The starting design is an 89-residue minibinder set against a thiamine phosphate synthase/TenI domain-containing protein from Verrucomicrobiota. Every structure here is modelled, and every effect on binding comes from calculation rather than experiment.

Target: MNSVRNRNLLETIVISLESHYPNEQDWVVKLFEAGLSRYHLRKPFLTDEELEEYLSQIPEKWLRQVIPHQSHYMVEARDLGGWHFKDDAKNLQKAEALMKSRQKSLILSRTIHSLDDLNEDLSQWDYVMLGPVFHSISKGNYGPKWEEAQLTAALRYCKDAYRTRVYALGGVDESKSQRCERMGFDGLALLGCIWKTPNPLESFLKVKLAVEENFRS

Starting design: MDEKEEKYLEKKAFYRANYQLSKEMDKAQEEFLEALGKGFPEEELEKLKDKFNPLYYAWFQLLNIFEDDFDDDDDDDDELRERLRRRRR

In silico complex, binder last:
């Protein structure tokens, strides 16, 4: 039956803290060595000079796997892996110029916060991060933003229309892996479960194990 | 200064402080690892740990107050940052 598509192992990506984790770049290298494919670098309160210094502490062999959320000129200047754009009109307007001229090997990604965005033409994006999936909206709202049925329907439409991958963002950890796969997410965007721990590597490996176990079952 | 601008500057100040604390922790850990590799006596190693622990506690408290598990910057934060940067020029 052709309505069942081939299963793919959920991809995992890690997003940086806005602040700094002690010896952060050493941990990032350990994550890459453990199989992390892309590291999303988001440091909105650092200067360009501080961000360049940050990148200088990552061995050159790994820079192609780093995706900055700001200071996008660094992608070409430091040979990084691609660009990530915030969910705002000015940022997305900058992305339009890149869509026309970028090398196909470089990643183009963005954040989205509405299921309606999954109905738009996403074909130029390699992936999008949809959130918050599991976090309650803390300021005055209790409970998840979307029900699983809503997410499942929206993700199915997107997969039928485009090749663009959709990653779950917001409250994602190893215990959410099976639910994300069932809803139709293509990957997991990890932040707090990695960095709000004493050992980011152990936390990452727990997520990888859960993803692999769910895939085999 | 409006409430959004004030809140952004407060958040920036806390993240900058937490960033500096983490850099001091990096330095303290480097000192400890160097001393360990040189075979420093246990008493000196404990002094270096005592230097690290208060920094870690401060860093962790600030992290838990201000770092969200999901970082959903709204449009106003990015525009506000650009406006404030231009005002300094």
């Amino acid at each position: 039956m052709n309505s069942v598509r081939n299963r793919n192992l959920l991809e995992t990506i890690v997003i940086s803290l806005e602040s700094h984790y002690p010896n952060e770049q050493d941990w990032v290298v350990k994550l890459f060595e453990a199989g992390l494919s892309r590291y999303h670098l988001r440091k909105p309160f650092l200067t360009d000079e501080e961000l360049e210094e940050y990148l200088s502490q990552i061995p050159e062999k790994w820079l192609r796997q780093v995706i900055p959320h700001q200071s996008h000129y660094m992608v070409e200047a430091r040979d990084l892996g691609g660009w990530h754009f915030k969910d705002d009109a000015k940022n997305l307007q900058k992305a339009e110029a890149l869509m026309k001229s970028r090398q196909k090997s470089l990643i183009l990604s963005r954040t989205i916060h509405s299921l309606d965005d999954l109905n738009e033409d996403l074909s130029q994006w390699d992936y999008v991060m949809l959130g918050p999936v599991f976090h309650s909206i803390s300021k005055g709202n209790y409970g998840p933003k979307w029900e699983e049925a809503q997410l499942t329907a929206a993700l199915r439409y997107c997969k039928d229309a485009y090749r663009t991958r959709v990653y779950a963002l917001g409250g994602v950890d190893e215990s959410k892996s099976q639910r994300c796969e069932r809803m139709g997410f293509d990957g997991l965007a990890l932040l707090g479960c990695i960095w709000k721990t004493p050992n980011p590597l152990e936390s990452f490996l727990k997520v990888k194990l859960a993803v692999e176990e769910n895939f085999r079952s | 200064m409006d409430e959004k601008e004030e809140k952004y500057l407060e958040k920036k100040a806390f993240y900058r402080a937490n960033y500096q604390l983490s850099k001091e922790m990096d330095k303290a850990q480097e000192e400890f690892l160097e001393a360990l590799g040189k075979g420093f006596p246990e008493e000196e190693l404990e002094k270096l740990k005592d230097k690290f622990n208060p920094l870690y506690y401060a860093w962790f408290q600030l992290l838990n107050i201000f770092e969200d598990d999901f970082d959903d910057d709204d449009d106003d934060d990015d525009e506000l940052r650009e406006r404030l940067r231009r005002r300094r020029r």

The binder's first helix lies along two target loops, Leu17 to Asn23 and Arg42 to Leu46. Its second helix adds Trp59 and Leu63, and an acidic loop then carries Phe70 toward the target's His113 and Pro132 before leading into a third helix. Each candidate alters the working design, the best binder so far.

Problem. Binder Lys12 rests against the target's Phe45. What does K12L do?

Solution. Predicted binding is essentially unchanged, and the starting design stays. Leucine also lies against Phe45, suggesting that the contact depends on the side chain's carbons rather than its charge.

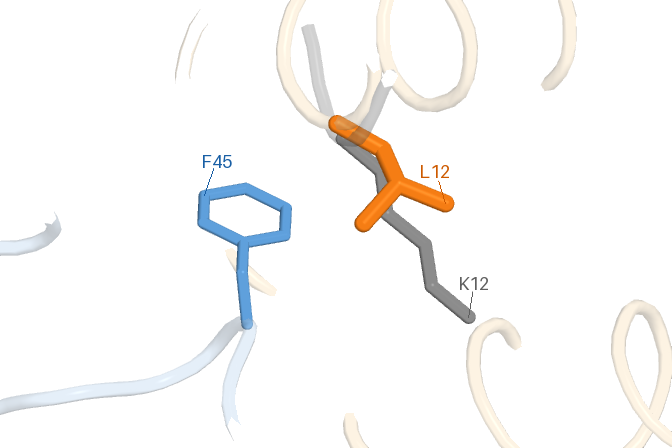
K12L beside target Phe45, with the old side chain gray, the new one orange and the target blue. Throughout, dashed lines are the polar contacts of just the one model drawn; only those that persist from model to model count as bonds in the text.

Problem. Binder Tyr8 touches target Phe45, while Arg16 hydrogen-bonds to that residue's backbone and pairs with target Glu50. Binder Asp69 bonds to target His135, and Asp71 lies against target Glu18 and Arg42. What follows from Y8I, R16M, D69A and D71E?

Solution. Predicted binding is weaker, so the changes are dropped. The binder shifts: Ile8 only grazes Phe45, Met16 and Ala69 find no lasting partners, and Glu71 bonds to target Ser136. The lost polar links may matter, but no single change can be blamed.

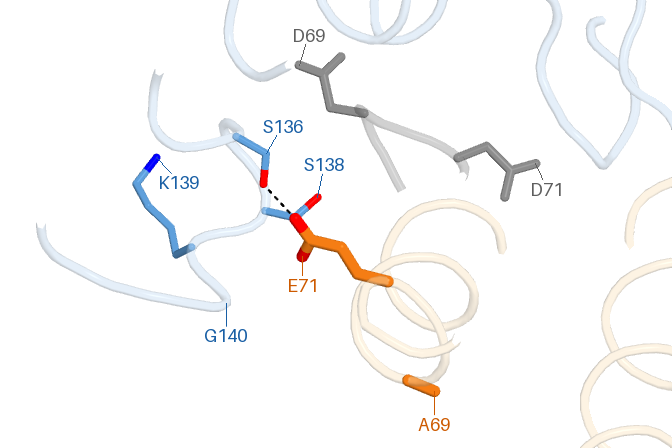
D71E and D69A near target Ser136, Ser138 and Lys139, with the old binder overlaid on the new pose.

Problem. Binder Asp72 hydrogen-bonds to the target's His113. How does the longer acid of D72E fare?

Solution. The prediction hardly moves, and Asp72 stays. Glutamate leaves His113 to bond with target Thr111 and the backbone of target Asp87, apparently an even trade.

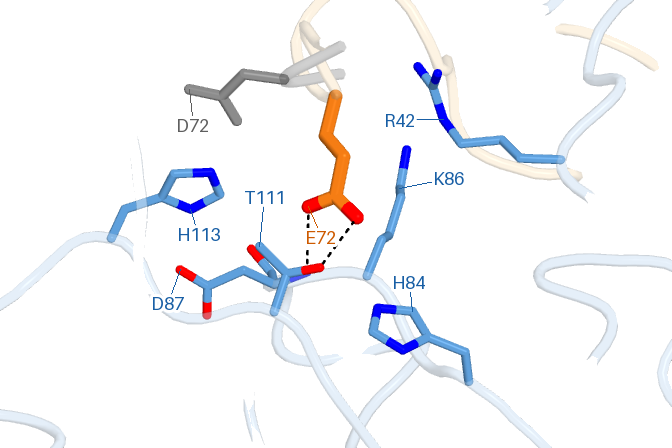
D72E among target Lys86, Asp87, Thr111 and His113.

Problem. Binder Asp73 forms a salt bridge with target Arg42 and touches target Lys86. What happens when D73Q removes its charge?

Solution. Modelled binding holds level, and the working design stands. Glutamine merely brushes Arg42, so the bridge seems to contribute little, perhaps because water competes for both charges.

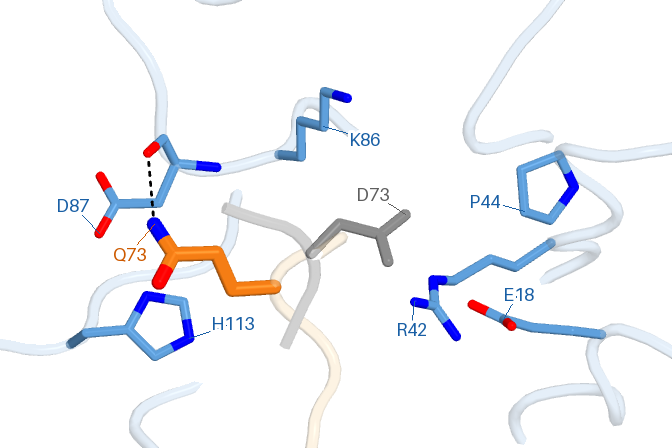
D73Q near target Arg42 and Lys86.

Problem. Binder Asp74 makes glancing contact with target Lys86. What is the effect of D74N?

Solution. There is no appreciable predicted effect, and the change is left behind. Asparagine sits just as loosely, probably too peripheral for charge to count.

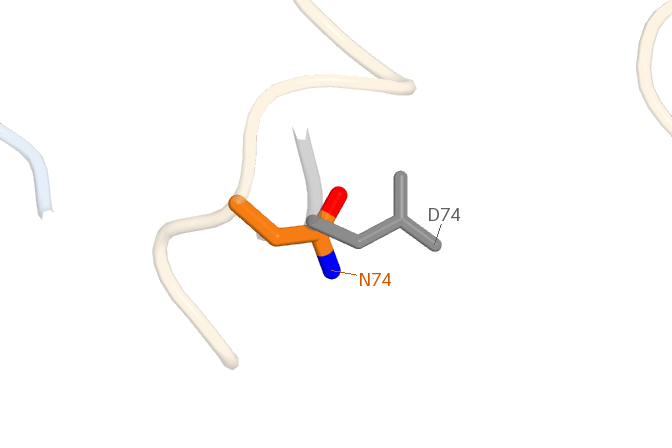
D74N, with no target residue close enough to draw.

Problem. Binder Tyr19 lies on target His20 and Leu46, Gln29 bonds to target Asn23, and Leu63 touches target Leu17. Binder Glu67 hydrogen-bonds to target Lys196 and the backbone of target Glu18. How do Y19R, Q29H, L63F and E67F fare together?

Solution. The candidate is predicted to bind more weakly and is set aside. Arg19 gains a salt bridge to target Glu50, and Phe63 reaches Lys196. However, His29 loses the bond to Asn23, and Phe67 keeps only its backbone bond to Lys196. These losses plausibly outweigh the gains.

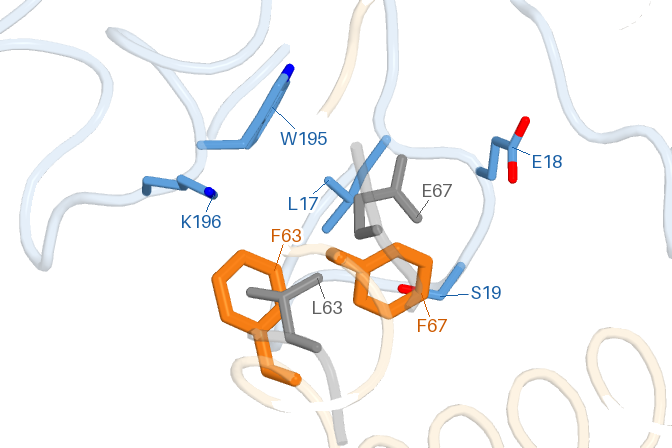
E67F and L63F near target Leu17, Glu18 and Lys196.

Problem. Binder Tyr8 and Lys12 flank target Phe45, Ser22 touches target His20, and Lys23 has no regular partner. What comes of Y8L, K12E, S22L and K23R?

Solution. Predicted binding is far weaker, and none is kept. The binder cannot be placed reliably, so contacts offer no explanation. Crowding by Leu22 is one possibility.

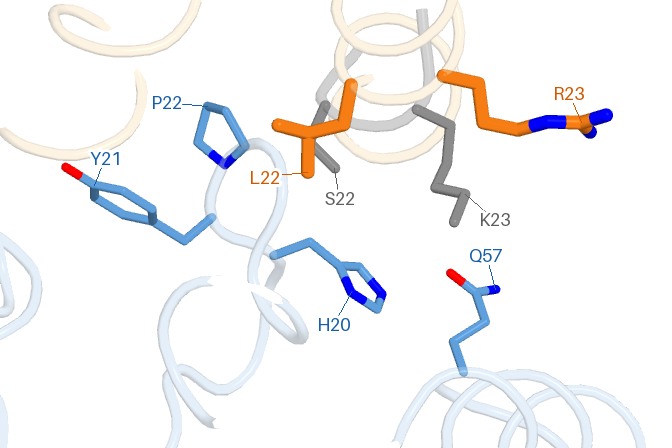
S22L and K23R near target His20, Tyr21 and Pro22.

Problem. What does K12E do alone, reversing the charge of the binder lysine that touches target Phe45?

Solution. Computed binding is about the same, and Lys12 remains. Glutamate preserves the contact, so this change alone does not account for the previous candidate's large drop.

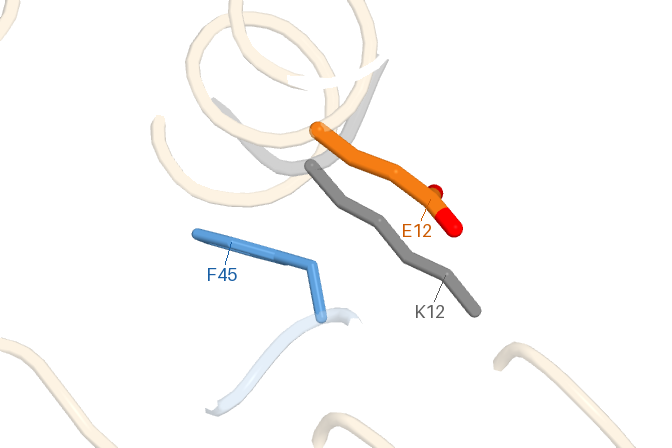
K12E beside target Phe45.

Problem. Binder Lys7 has no lasting target contact, Tyr8 touches target Phe45, and Asp26 bonds to target His20 and the Asn23 backbone. Binder Phe70 nestles among target His113, Gly131, Pro132, Leu169 and Gly170. What results from K7L, Y8N, D26N and F70L?

Solution. Modelled binding weakens, and the set is discarded. The binder moves, Leu7 and Asn8 hold nothing steadily, and Asn26 keeps Asn23 but loses His20. Leu70 only skims its neighbours. Removing two aromatic rings may cost useful packing, though neither loss is isolated.

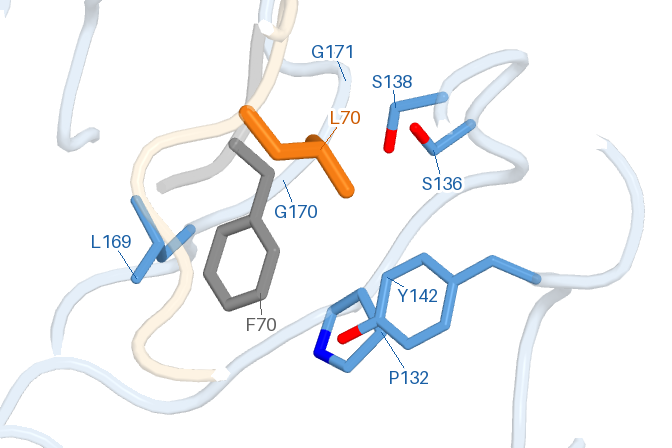
F70L near target Pro132, Leu169 and Gly170.

Problem. Binder Asp26 holds target His20 and Asn23, Glu67 holds target Glu18 and Lys196, Asp78 pairs with target Lys86, and Arg81 bonds to the backbone of target Pro44. What do D26F, E67Q, D78E and R81H bring?

Solution. They bring weaker predicted binding and are not retained. Gln67 preserves the hydrogen bonds, and Glu78 pairs with target Lys94 instead. Phe26 and His81 lose their predecessors' hydrogen bonds, a likely source of the decline.

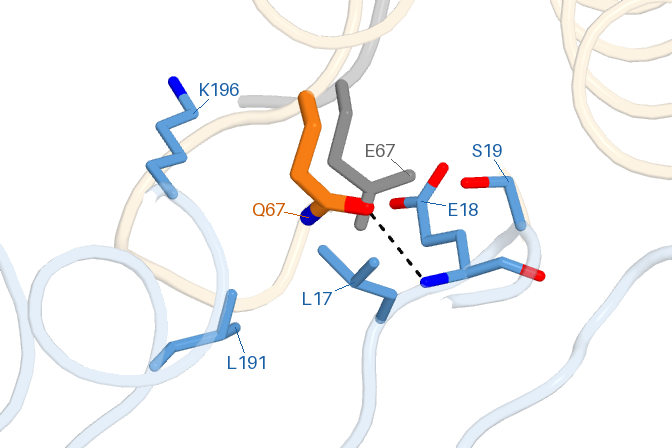
E67Q among target Leu17, Glu18, Leu191 and Lys196.

Problem. Binder Asp74 still sits at the fringe of target Lys86. What about the smaller side chain of D74S?

Solution. Binding is predicted to be much as before, so aspartate stays. Serine grazes target His113, again suggesting an undemanding position.

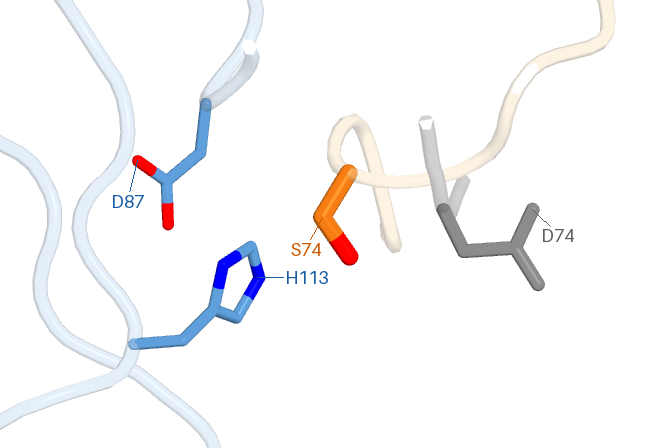
D74S near target Asp87 and His113.

Problem. Binder Tyr15 bonds to target Glu18 and touches target Phe45, Asn18 brushes target Ser19, Tyr19 covers target His20 and Leu46, and Asp77 has no steady partner. Where do Y15W, N18I, Y19V and D77Y lead?

Solution. Predicted binding is stronger, and this becomes the working design. Trp15 bonds to the Glu18 backbone and spreads across Ser19, Phe45 and Leu46, possibly using room freed by the smaller Val19. Ile18 settles against Ser19, and Tyr77 covers target Pro44 and Phe45. Broader nonpolar packing probably outweighs the lost salt bridges of binder Arg16 and Asp78, but the credit belongs to the whole set.

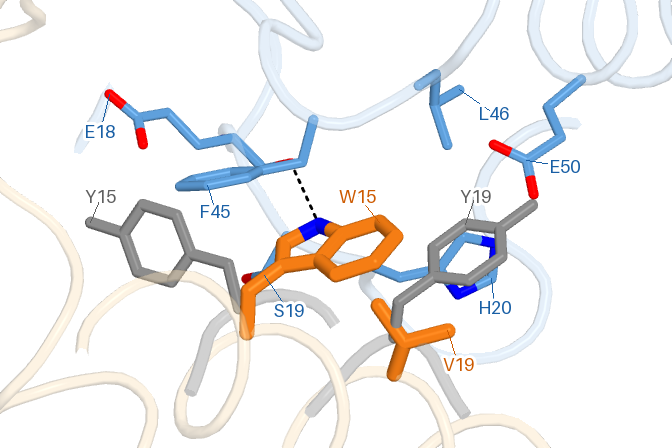
Y15W and Y19V near target Glu18, Ser19, His20, Phe45 and Leu46.

Problem. Binder Lys11 pairs with target Glu18 and, like Lys12, touches target Phe45. Binder Val19 skims target Ser19 and His20, while Phe66 now rests on Glu18 and Ser19. What follows from K11V, K12R, V19H and F66Y?

Solution. Computed binding is much weaker, and the working design is unchanged. No dependable pose emerges, leaving the cause uncertain, although valine could not maintain the salt bridge of Lys11.

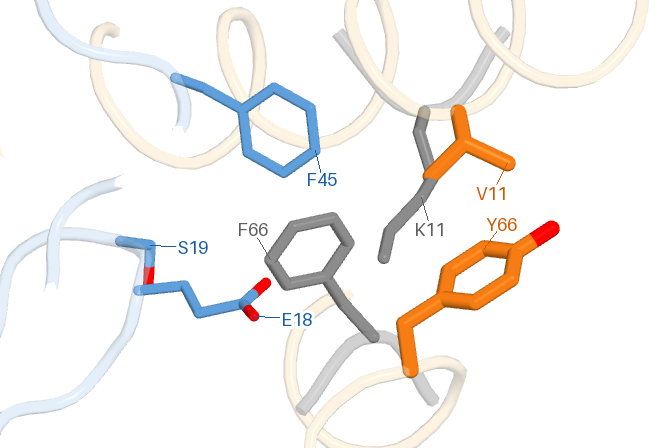
F66Y and K11V near target Glu18, Ser19 and Phe45.

Problem. Binder Asp26 now touches target Pro22 and bonds to both the side chain and backbone of target Asn23. What does D26E do?

Solution. Binding comes out stronger in the prediction, and Glu26 joins the working design. It keeps the backbone bond and the Pro22 contact, while packing against the Asn23 side chain instead of bonding to it. The extra carbon may allow a more comfortable fit, though the contacts alone do not settle why.

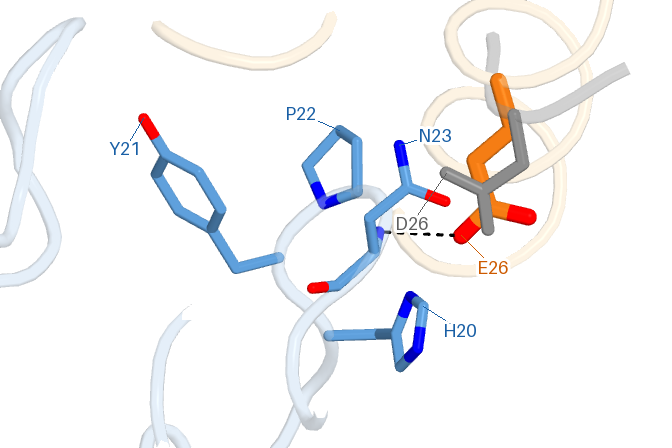
D26E beside target Pro22 and Asn23.

Problem. Binder Ser22 now hydrogen-bonds to target His20 and touches target Pro22. How does S22V fare?

Solution. Valine gives weaker predicted binding, so serine stays. It touches both residues but has no hydroxyl to bond with histidine. That loss is the likeliest cause, although contacts also rearrange elsewhere.

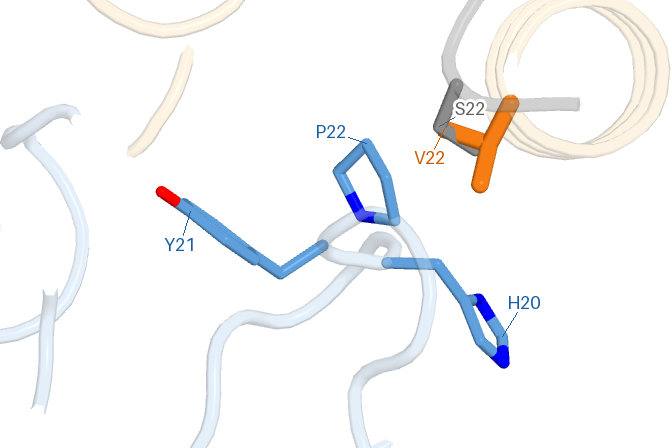
S22V beside target His20, Tyr21 and Pro22.

Problem. Binder Lys12 touches target Phe45, Glu26 holds target Pro22 and Asn23, and Tyr56 grazes target Thr197 and Pro198. Binder Trp59 bonds to the backbone of target His20 and lies on target Tyr21 and Pro22. What do K12F, E26F, Y56V and W59Y produce?

Solution. The modelled interaction is weaker, and all are dropped. Phe12 and Tyr59 preserve the old contacts, while Val56 loses touch. Phe26 gives up Pro22 and the backbone bond, and binder Gln29 loses its bond to Asn23. Phenylalanine at 26 is again a suspect, though never tested alone.

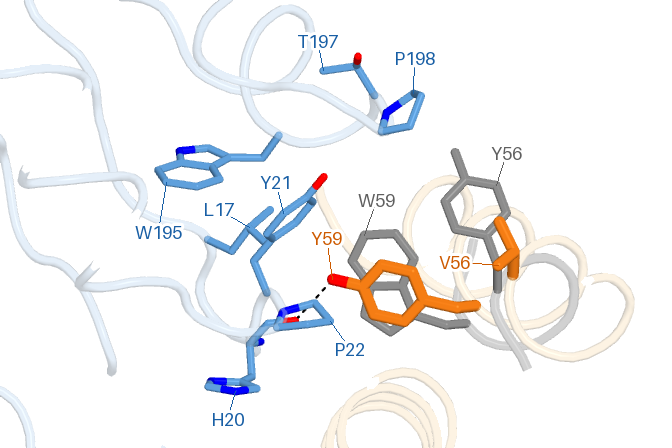
W59Y and Y56V near target His20, Tyr21, Pro22, Thr197 and Pro198.

Problem. Binder Trp15 spans target Glu18, Ser19, Phe45 and Leu46. Binder Ile18 touches target Ser19, Phe60 touches target Lys196, and Asp74 brushes target Lys86. What happens with W15F, I18W, F60S and D74A?

Solution. Predicted binding becomes far weaker, and the set is rejected. Without a trustworthy pose, reasons are speculative: phenylalanine lacks tryptophan's hydrogen-bond donor, and Trp18 may be too bulky.

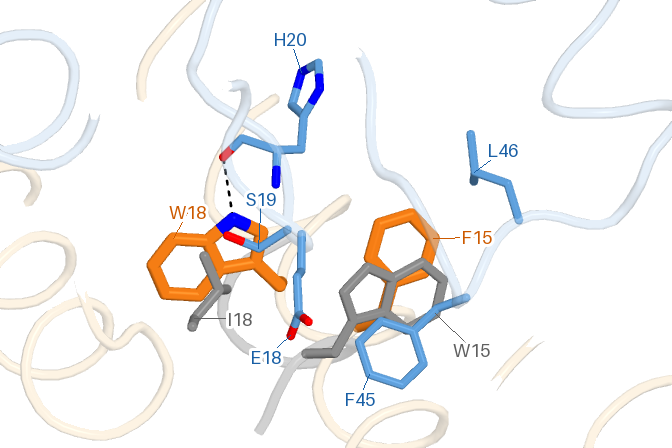
W15F and I18W near target Glu18, Ser19, Phe45 and Leu46.

The best design overall carries Y15W, N18I, Y19V, D77Y and D26E. It has a confidently modelled interface and is predicted to bind far more strongly than the start.

Final design: MDEKEEKYLEKKAFWRAIVQLSKEMEKAQEEFLEALGKGFPEEELEKLKDKFNPLYYAWFQLLNIFEDDFDDDDDDYDELRERLRRRRR

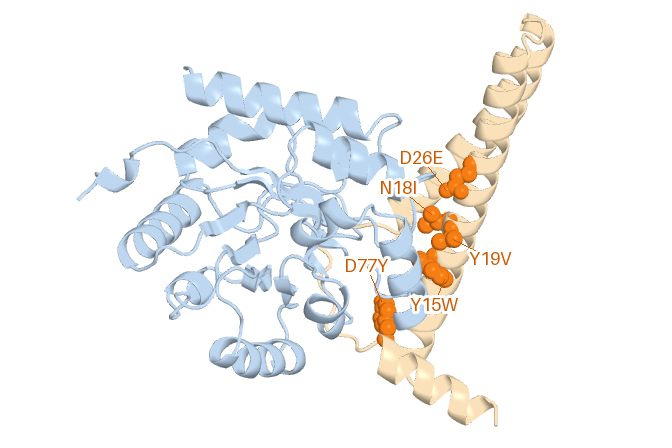
The final complex, with the target pale blue, the binder pale orange and the changed side chains as orange spheres.

The predictions favor broad nonpolar coverage of the target's Pro44, Phe45 and Leu46, supplied by binder Tyr8, Trp15 and Tyr77, with Ile18 against target Ser19 and a small Val19 alongside. Along the target's Glu18 to Asn23 loop, they favor well-placed polar groups. The clearest evidence supports serine over valine at binder position 22 and glutamate over aspartate at 26. Binder Lys11, Gln29, Trp59 and Glu67 also bond to this loop, and Phe70 packs by target Pro132, though these were only changed in groups.

Binder positions 12 and 72 to 74 tolerate the single changes tried, without predicted gain. The predictions mainly discourage replacing the hydrogen-bonding side chains at 22, 26 and 67 with nonpolar ones and, more tentatively, shrinking the aromatic residues at 8, 15 and 70.